Side-chain swaps in a minibinder against a Bacteroidota HMA domain

The starting design is a 90-residue minibinder that lays four strands and their loops against an HMA domain-containing protein from Bacteroidota. All structures and outcomes here are computed predictions; nothing was measured.

Target sequence: MPVSIYKTNITSKVKIKKVKPLLDALLHNEKWNFDLDDCDKILRIDSSKNVNNSIVAALHNAGFKCEELF

Starting design: SNNYRNAPLYLKSASKQKDDDGDTRYAFILVAEDGTVLKMVVVQKKKKKMWKVFIQGEKQEDVKSVIIKDNKLIIKFKDGETMTIPPAQN

Computed backbone of the complex, before any changes:
């Protein structure tokens, strides 16, 4: 089951609401969540698709940092 | 949900990166006895002198330290438990 994790600078629920439509559009029915208590503001995505470049580009275009940890 | 501390896991491969903040990142491909392949990501936060471990994206709580030596992994937890991951055999 493929899972990817990202380091982000998305530090608040307000910022999550801003990026939610972008993530929902790219991920459709795939689950995602943020860990705001983590110092790296981890985004976790349960995805069977290779969407990593699209995720990074979308968050960057929205003015955020996003980098897959591996 | 998953308790990996008691599962027999074997280290198949390792990759290492350093990020711009000076943190070191590792990706380990693990294999369970039933052939299931798992991905472990380890982050060593240099400035904060702490370790983070994710198995299949699930953050492992209470990690004290990680030792990467002799093609094996040893994860020490704050409660004194250890998780030892020996190298996979051919």

Binder Ser15, Gln17, Arg25, Ala27 and Lys39 surround the target's Phe70, while binder Val41 and Phe54 cover target Ile5. Binder Asp19 and Asp21 pair with target Lys7, and binder Lys45, Lys52 and Lys59 meet the target's acidic loop at Asp38 and Asp40. Each design modifies the template, the best design so far. Below, residues belong to the binder unless assigned to the target.

With Y26W, A27Y and F54Y, predicted binding is much weaker. Tyr54 gains a hydrogen bond to target Asp38 but leaves target Ile42, and Trp26 makes no lasting contact. Positions 15, 17, 25 and 27 all lose their hold on target Phe70, suggesting that the added bulk displaces this ring.

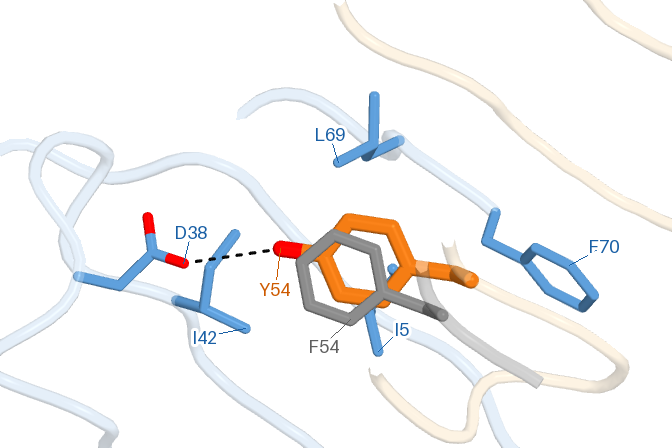
F54Y, with the old side chain in gray, the new in orange, and target Ile5, Asp38, Ile42, Leu69 and Phe70 in blue. Throughout, dashed lines are the polar contacts of just the one model drawn; the discussion ignores those that don't recur across predictions.

S15A alone is predicted to improve binding and enters the template. Both side chains lie against target Phe70 from the first strand, so a methyl group probably suits the ring better than a polar hydroxyl does.

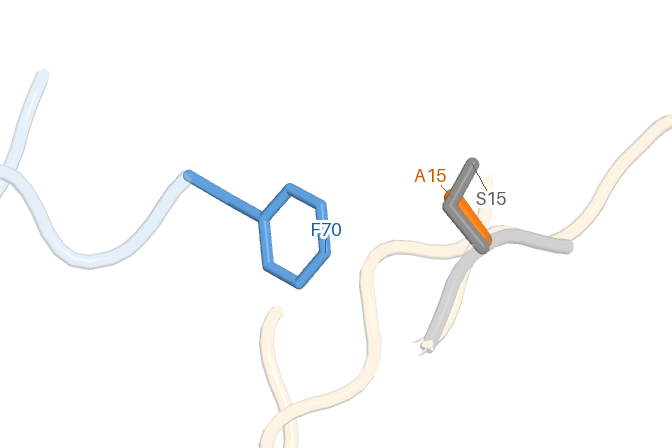
S15A beside target Phe70.

The design carrying D20S, R25Q and E61K is expected to be a stronger binder and becomes the template. In the loop, Ser20 hydrogen-bonds to target Glu67, which aspartate did not engage. Gln25 gives up arginine's salt bridge to that glutamate but bonds to the backbone of target Phe70. It also removes a positive charge near target Lys7, which now pairs with Asp23. Position 61 stays out of contact, so the other swaps are likelier contributors, though neither is isolated.

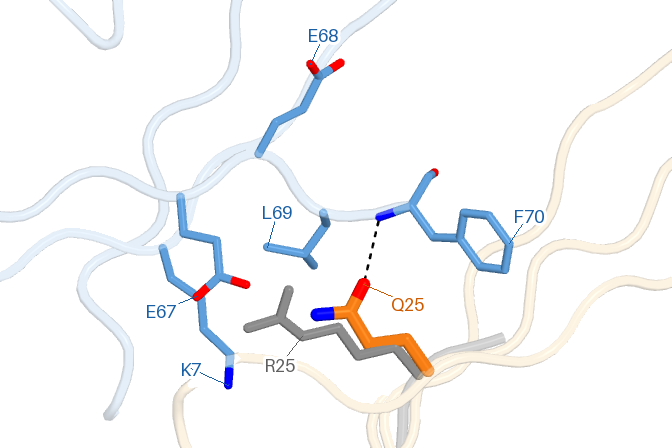
R25Q with target Lys7, Glu67, Leu69 and Phe70.

Together, Q17K and A27G are computed to be favorable, and both are carried forward. Lys17 rests against target Phe70 as glutamine did, while Gly27 largely withdraws from it. The extra room may let the third strand settle: Lys39 regains target Phe70 and bonds to the backbone of target Val3, and Val41 regains target Ile5.

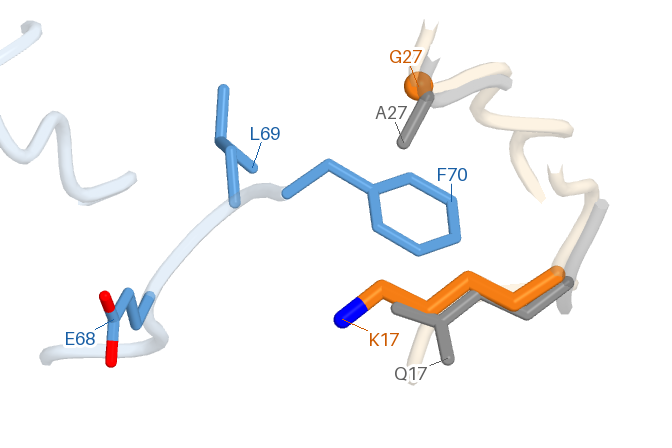
Q17K and A27G near target Glu68, Leu69 and Phe70.

Pairing A15S with K45E is predicted to impair binding. Ser15 still touches target Phe70 but undoes an earlier gain. Glu45 replaces a salt bridge to target Asp40 with two neighboring negative charges, plausibly a further cost.

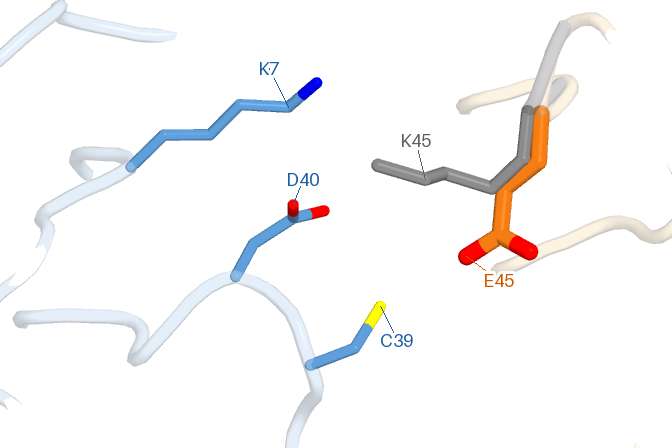
K45E with target Lys7, Cys39 and Asp40.

P8E leaves predicted binding about the same and is not kept. Neither proline nor glutamate engages the target from this loop.

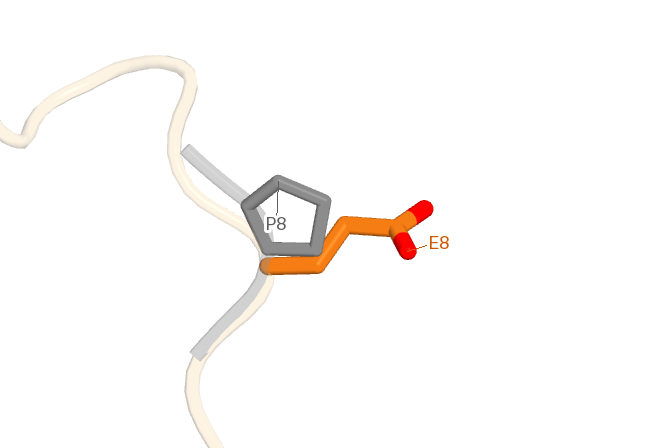
P8E, with no target residue near enough to show.

A design with D19E, F54L and K59Q is less likely to bind, by the model. Leu54 keeps target Ile42 but loses target Ile5, and Gln59 reduces a salt bridge with target Asp38 to a hydrogen bond. Glu19 still pairs with target Lys7, yet neighboring Ser20 loses its backbone bond to target Glu67. Any of these losses could contribute.

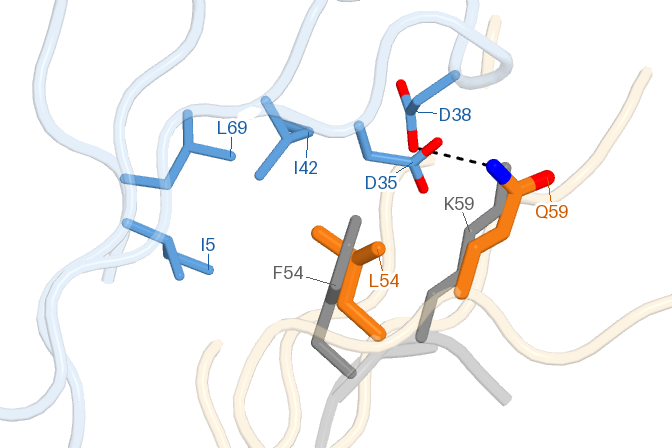
F54L and K59Q with target Ile5, Asp38 and Ile42.

D19E, V41H and V43T are computed to be strongly unfavorable. This time Glu19 loses target Lys7, and Ser20 loses its bonds to target Glu67. His41 brings a polar ring against target Ile5 and trades target Phe70 for Leu69, probably a poor match for this nonpolar patch. Thr43, like valine, only grazes target Leu69.

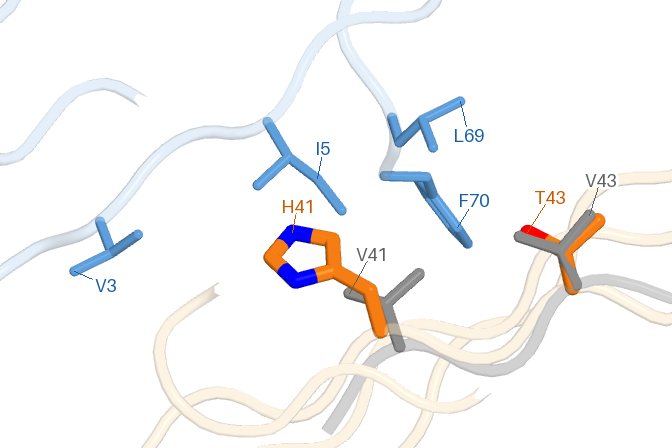
V41H and V43T facing target Val3, Ile5, Leu69 and Phe70.

Predicted binding is much weaker with D23E and F54L. Glu23 retains the salt bridge to target Lys7, and Leu54 here reaches both target Ile5 and Ile42. Elsewhere, Asp21 loses target Lys65 and Gly57 loses its backbone bond to target Arg44. The swapped residues' own contacts do not explain so large a drop.

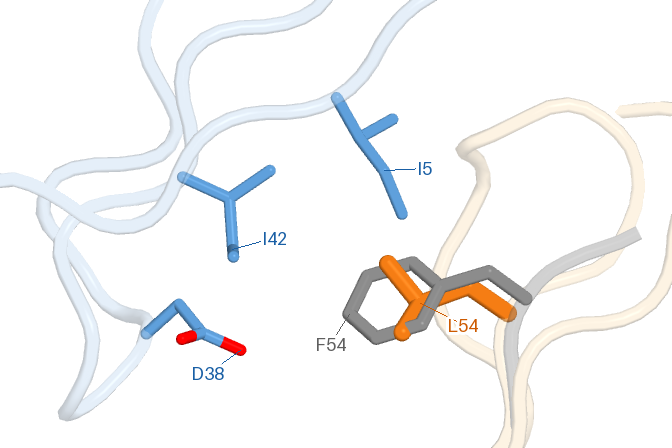
F54L beside target Ile5, Asp38 and Ile42.

Combining A15L and D19W gives a design expected to be a weaker binder. Leu15 stays against target Phe70, and Trp19 spreads over target Lys7, Asp40, Glu67 and Leu69. However, positions 19 and 23 both lose their salt bridges to that lysine, suggesting that broader contact does not replace charge pairing here.

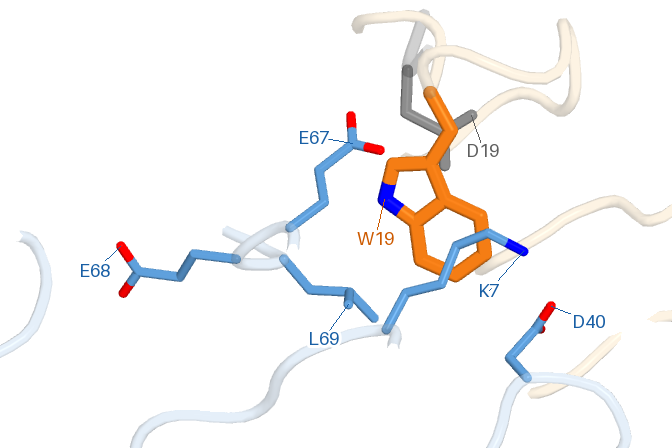
D19W among target Lys7, Asp40, Glu67 and Leu69.

Q56E is computed to be roughly neutral, and the template stands. Lys39 loses its bond to target Val3, but position 56 still holds target Arg44 through its own backbone, which may explain the tolerance.

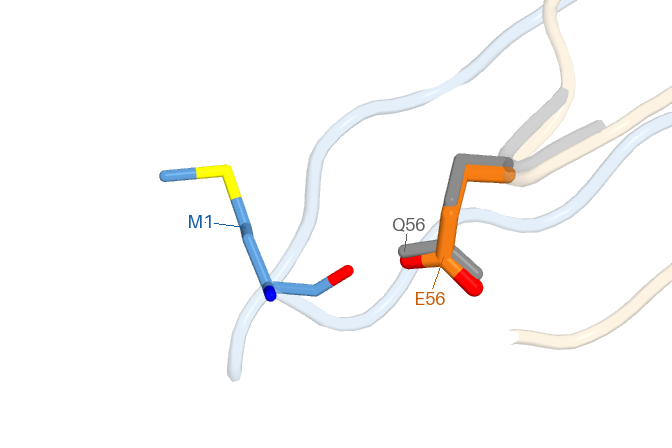
Q56E near target Met1.

Y26R, G27P and E58D are predicted to impair binding severely. Asp58 gains a salt bridge to target Arg44, and Arg26 is out of contact. Pro27 meets target Phe70, but Ala15 loses that ring and Val41 loses target Ile5. Proline lacks a backbone amide hydrogen and may distort the second strand.

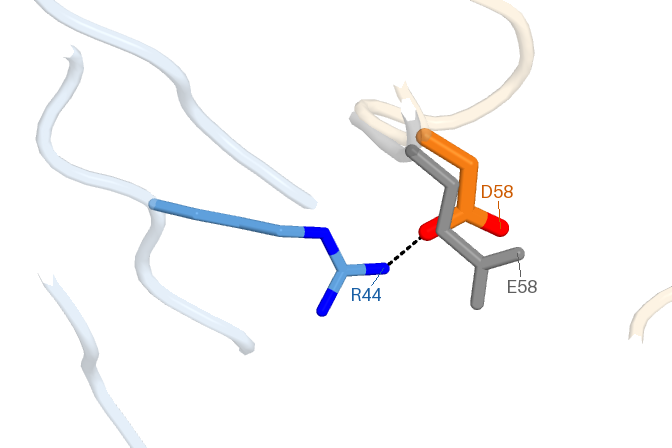
E58D beside target Arg44.

With K16A, D19S and Q56G, the design is less likely to bind, by the model. Ser19 cannot make aspartate's salt bridge to target Lys7, and Gly56 drops the backbone bond to target Arg44, perhaps through added loop flexibility. Position 16 remains marginal to the interface.

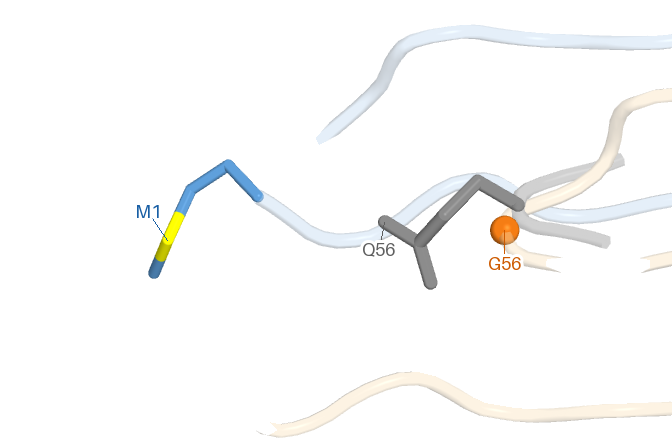
Q56G near target Met1.

K17L with V41I makes predicted binding much weaker. Both positions keep target Phe70, but Lys39 no longer lies against it, and Ile41 loses target Ile5. The space at position 41 may be too tight for isoleucine, although an effect of Leu17 cannot be excluded.

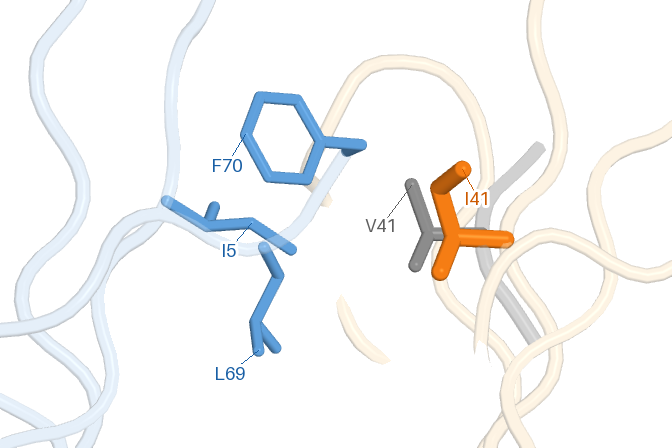
V41I with target Ile5, Leu69 and Phe70.

The pair D23Q and Q56H is computed to be highly unfavorable. His56 preserves the backbone bond to target Arg44, whereas neutral Gln23 forfeits the salt bridge to target Lys7. Asp21 also parts from target Lys65, so disruption of the binder's acidic cluster is a plausible cause.

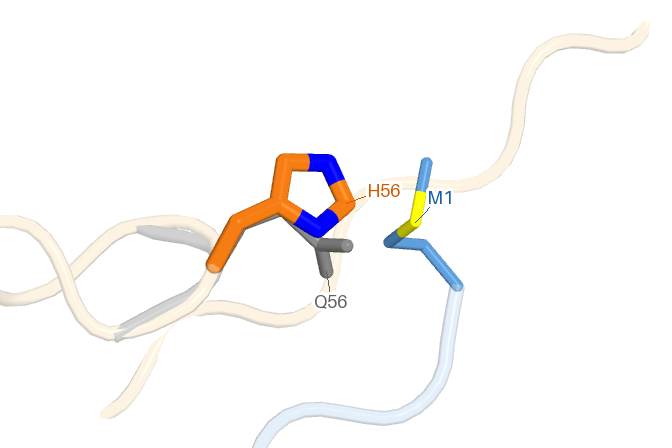
Q56H near target Met1.

K17A and M50A make little difference to predicted binding and are not adopted. Ala17 still meets target Phe70, and Ala50 sheds only a glancing contact with target Cys39. Neither long side chain appears essential.

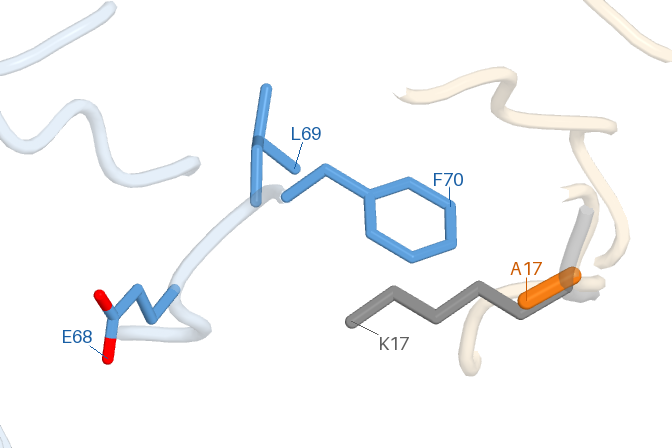
K17A with target Glu68, Leu69 and Phe70.

The K39R design is expected to bind about as well as the template, which is retained. Arginine no longer rests against target Phe70 but keeps the hydrogen bonds to the target backbone at Val3 and Phe70, which apparently suffices.

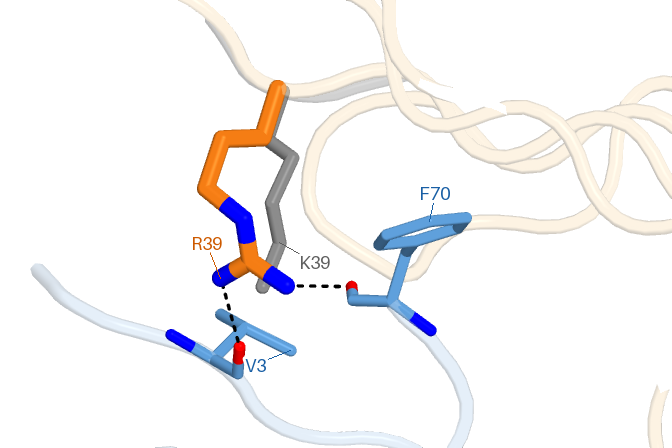
K39R with target Val3 and Phe70.

Swapping in K17M and Q25I is predicted to impair binding. Met17 maintains contact with target Phe70. Ile25 keeps target Leu69 but loses both the packing and the hydrogen bond with target Phe70, suggesting that glutamine's reach and amide are useful there.

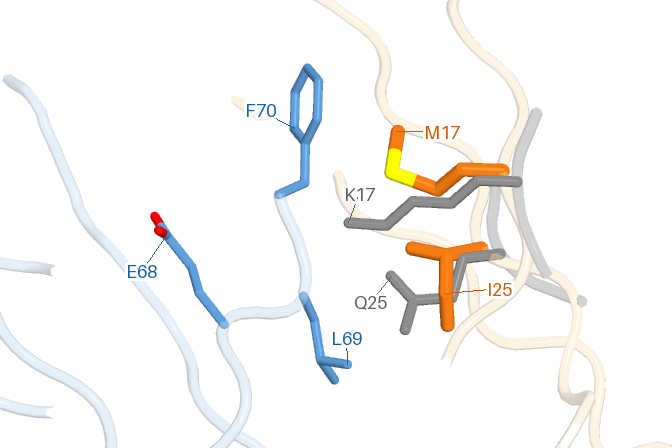
Q25I and K17M beside target Glu68, Leu69 and Phe70.

K16L, K17V and S20D yield a design that is far less likely to bind, by the model. Val17 still touches target Phe70, and Leu16 lies clear of the target. Asp20 loses serine's bonds to target Glu67, possibly through charge repulsion, while Asp19 loses target Lys7 and Ala15 loses target Phe70. A new salt bridge from Lys18 to target Glu67 does not appear to compensate.

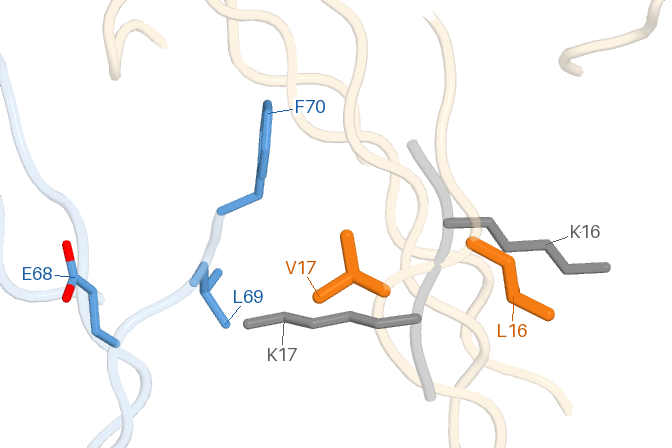
K17V and K16L near target Glu68, Leu69 and Phe70.

The best design carries S15A, Q17K, D20S, R25Q, A27G and E61K. Its interface is modelled with confidence, and it is expected to be a much stronger binder than the starting design.

Final sequence: SNNYRNAPLYLKSAAKKKDSDGDTQYGFILVAEDGTVLKMVVVQKKKKKMWKVFIQGEKQKDVKSVIIKDNKLIIKFKDGETMTIPPAQN

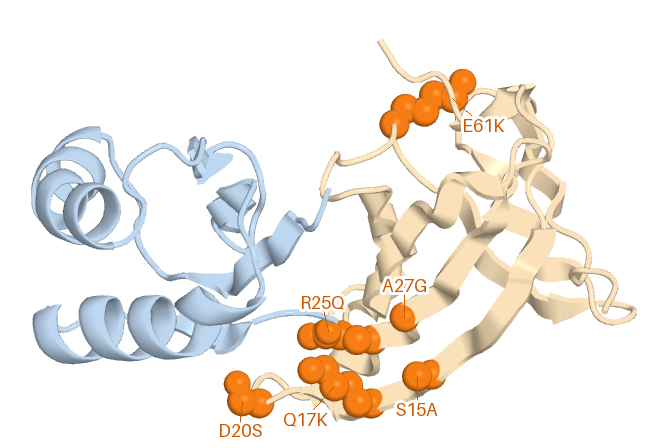
The final complex, with the target in pale blue, the binder in pale orange and side chains changed from the start as orange spheres.

The predictions favor a close, uncrowded fit around target Phe70: alanine at 15, the only gain isolated by a single swap, along with glycine at 27 and a hydrogen-bonding glutamine at 25. Position 17 accepts lysine or alanine, and position 39 lysine or arginine. Val41 and Phe54 cover the target's nonpolar patch around Ile5, and every design replacing either has weaker predicted binding, though always alongside other swaps.

Around this core, the predictions favor aspartates at 19, 21 and 23 facing target Lys7, serine at 20 for target Glu67, and lysines at 45, 52 and 59 facing target Asp38 and Asp40. The backbone at 56 and 57 holds target Arg44. Judging from combined swaps, the things to avoid are bulk or proline at 27, larger residues at 41, acids at 20 or 45, and lengthening or neutralizing Asp19 or Asp23.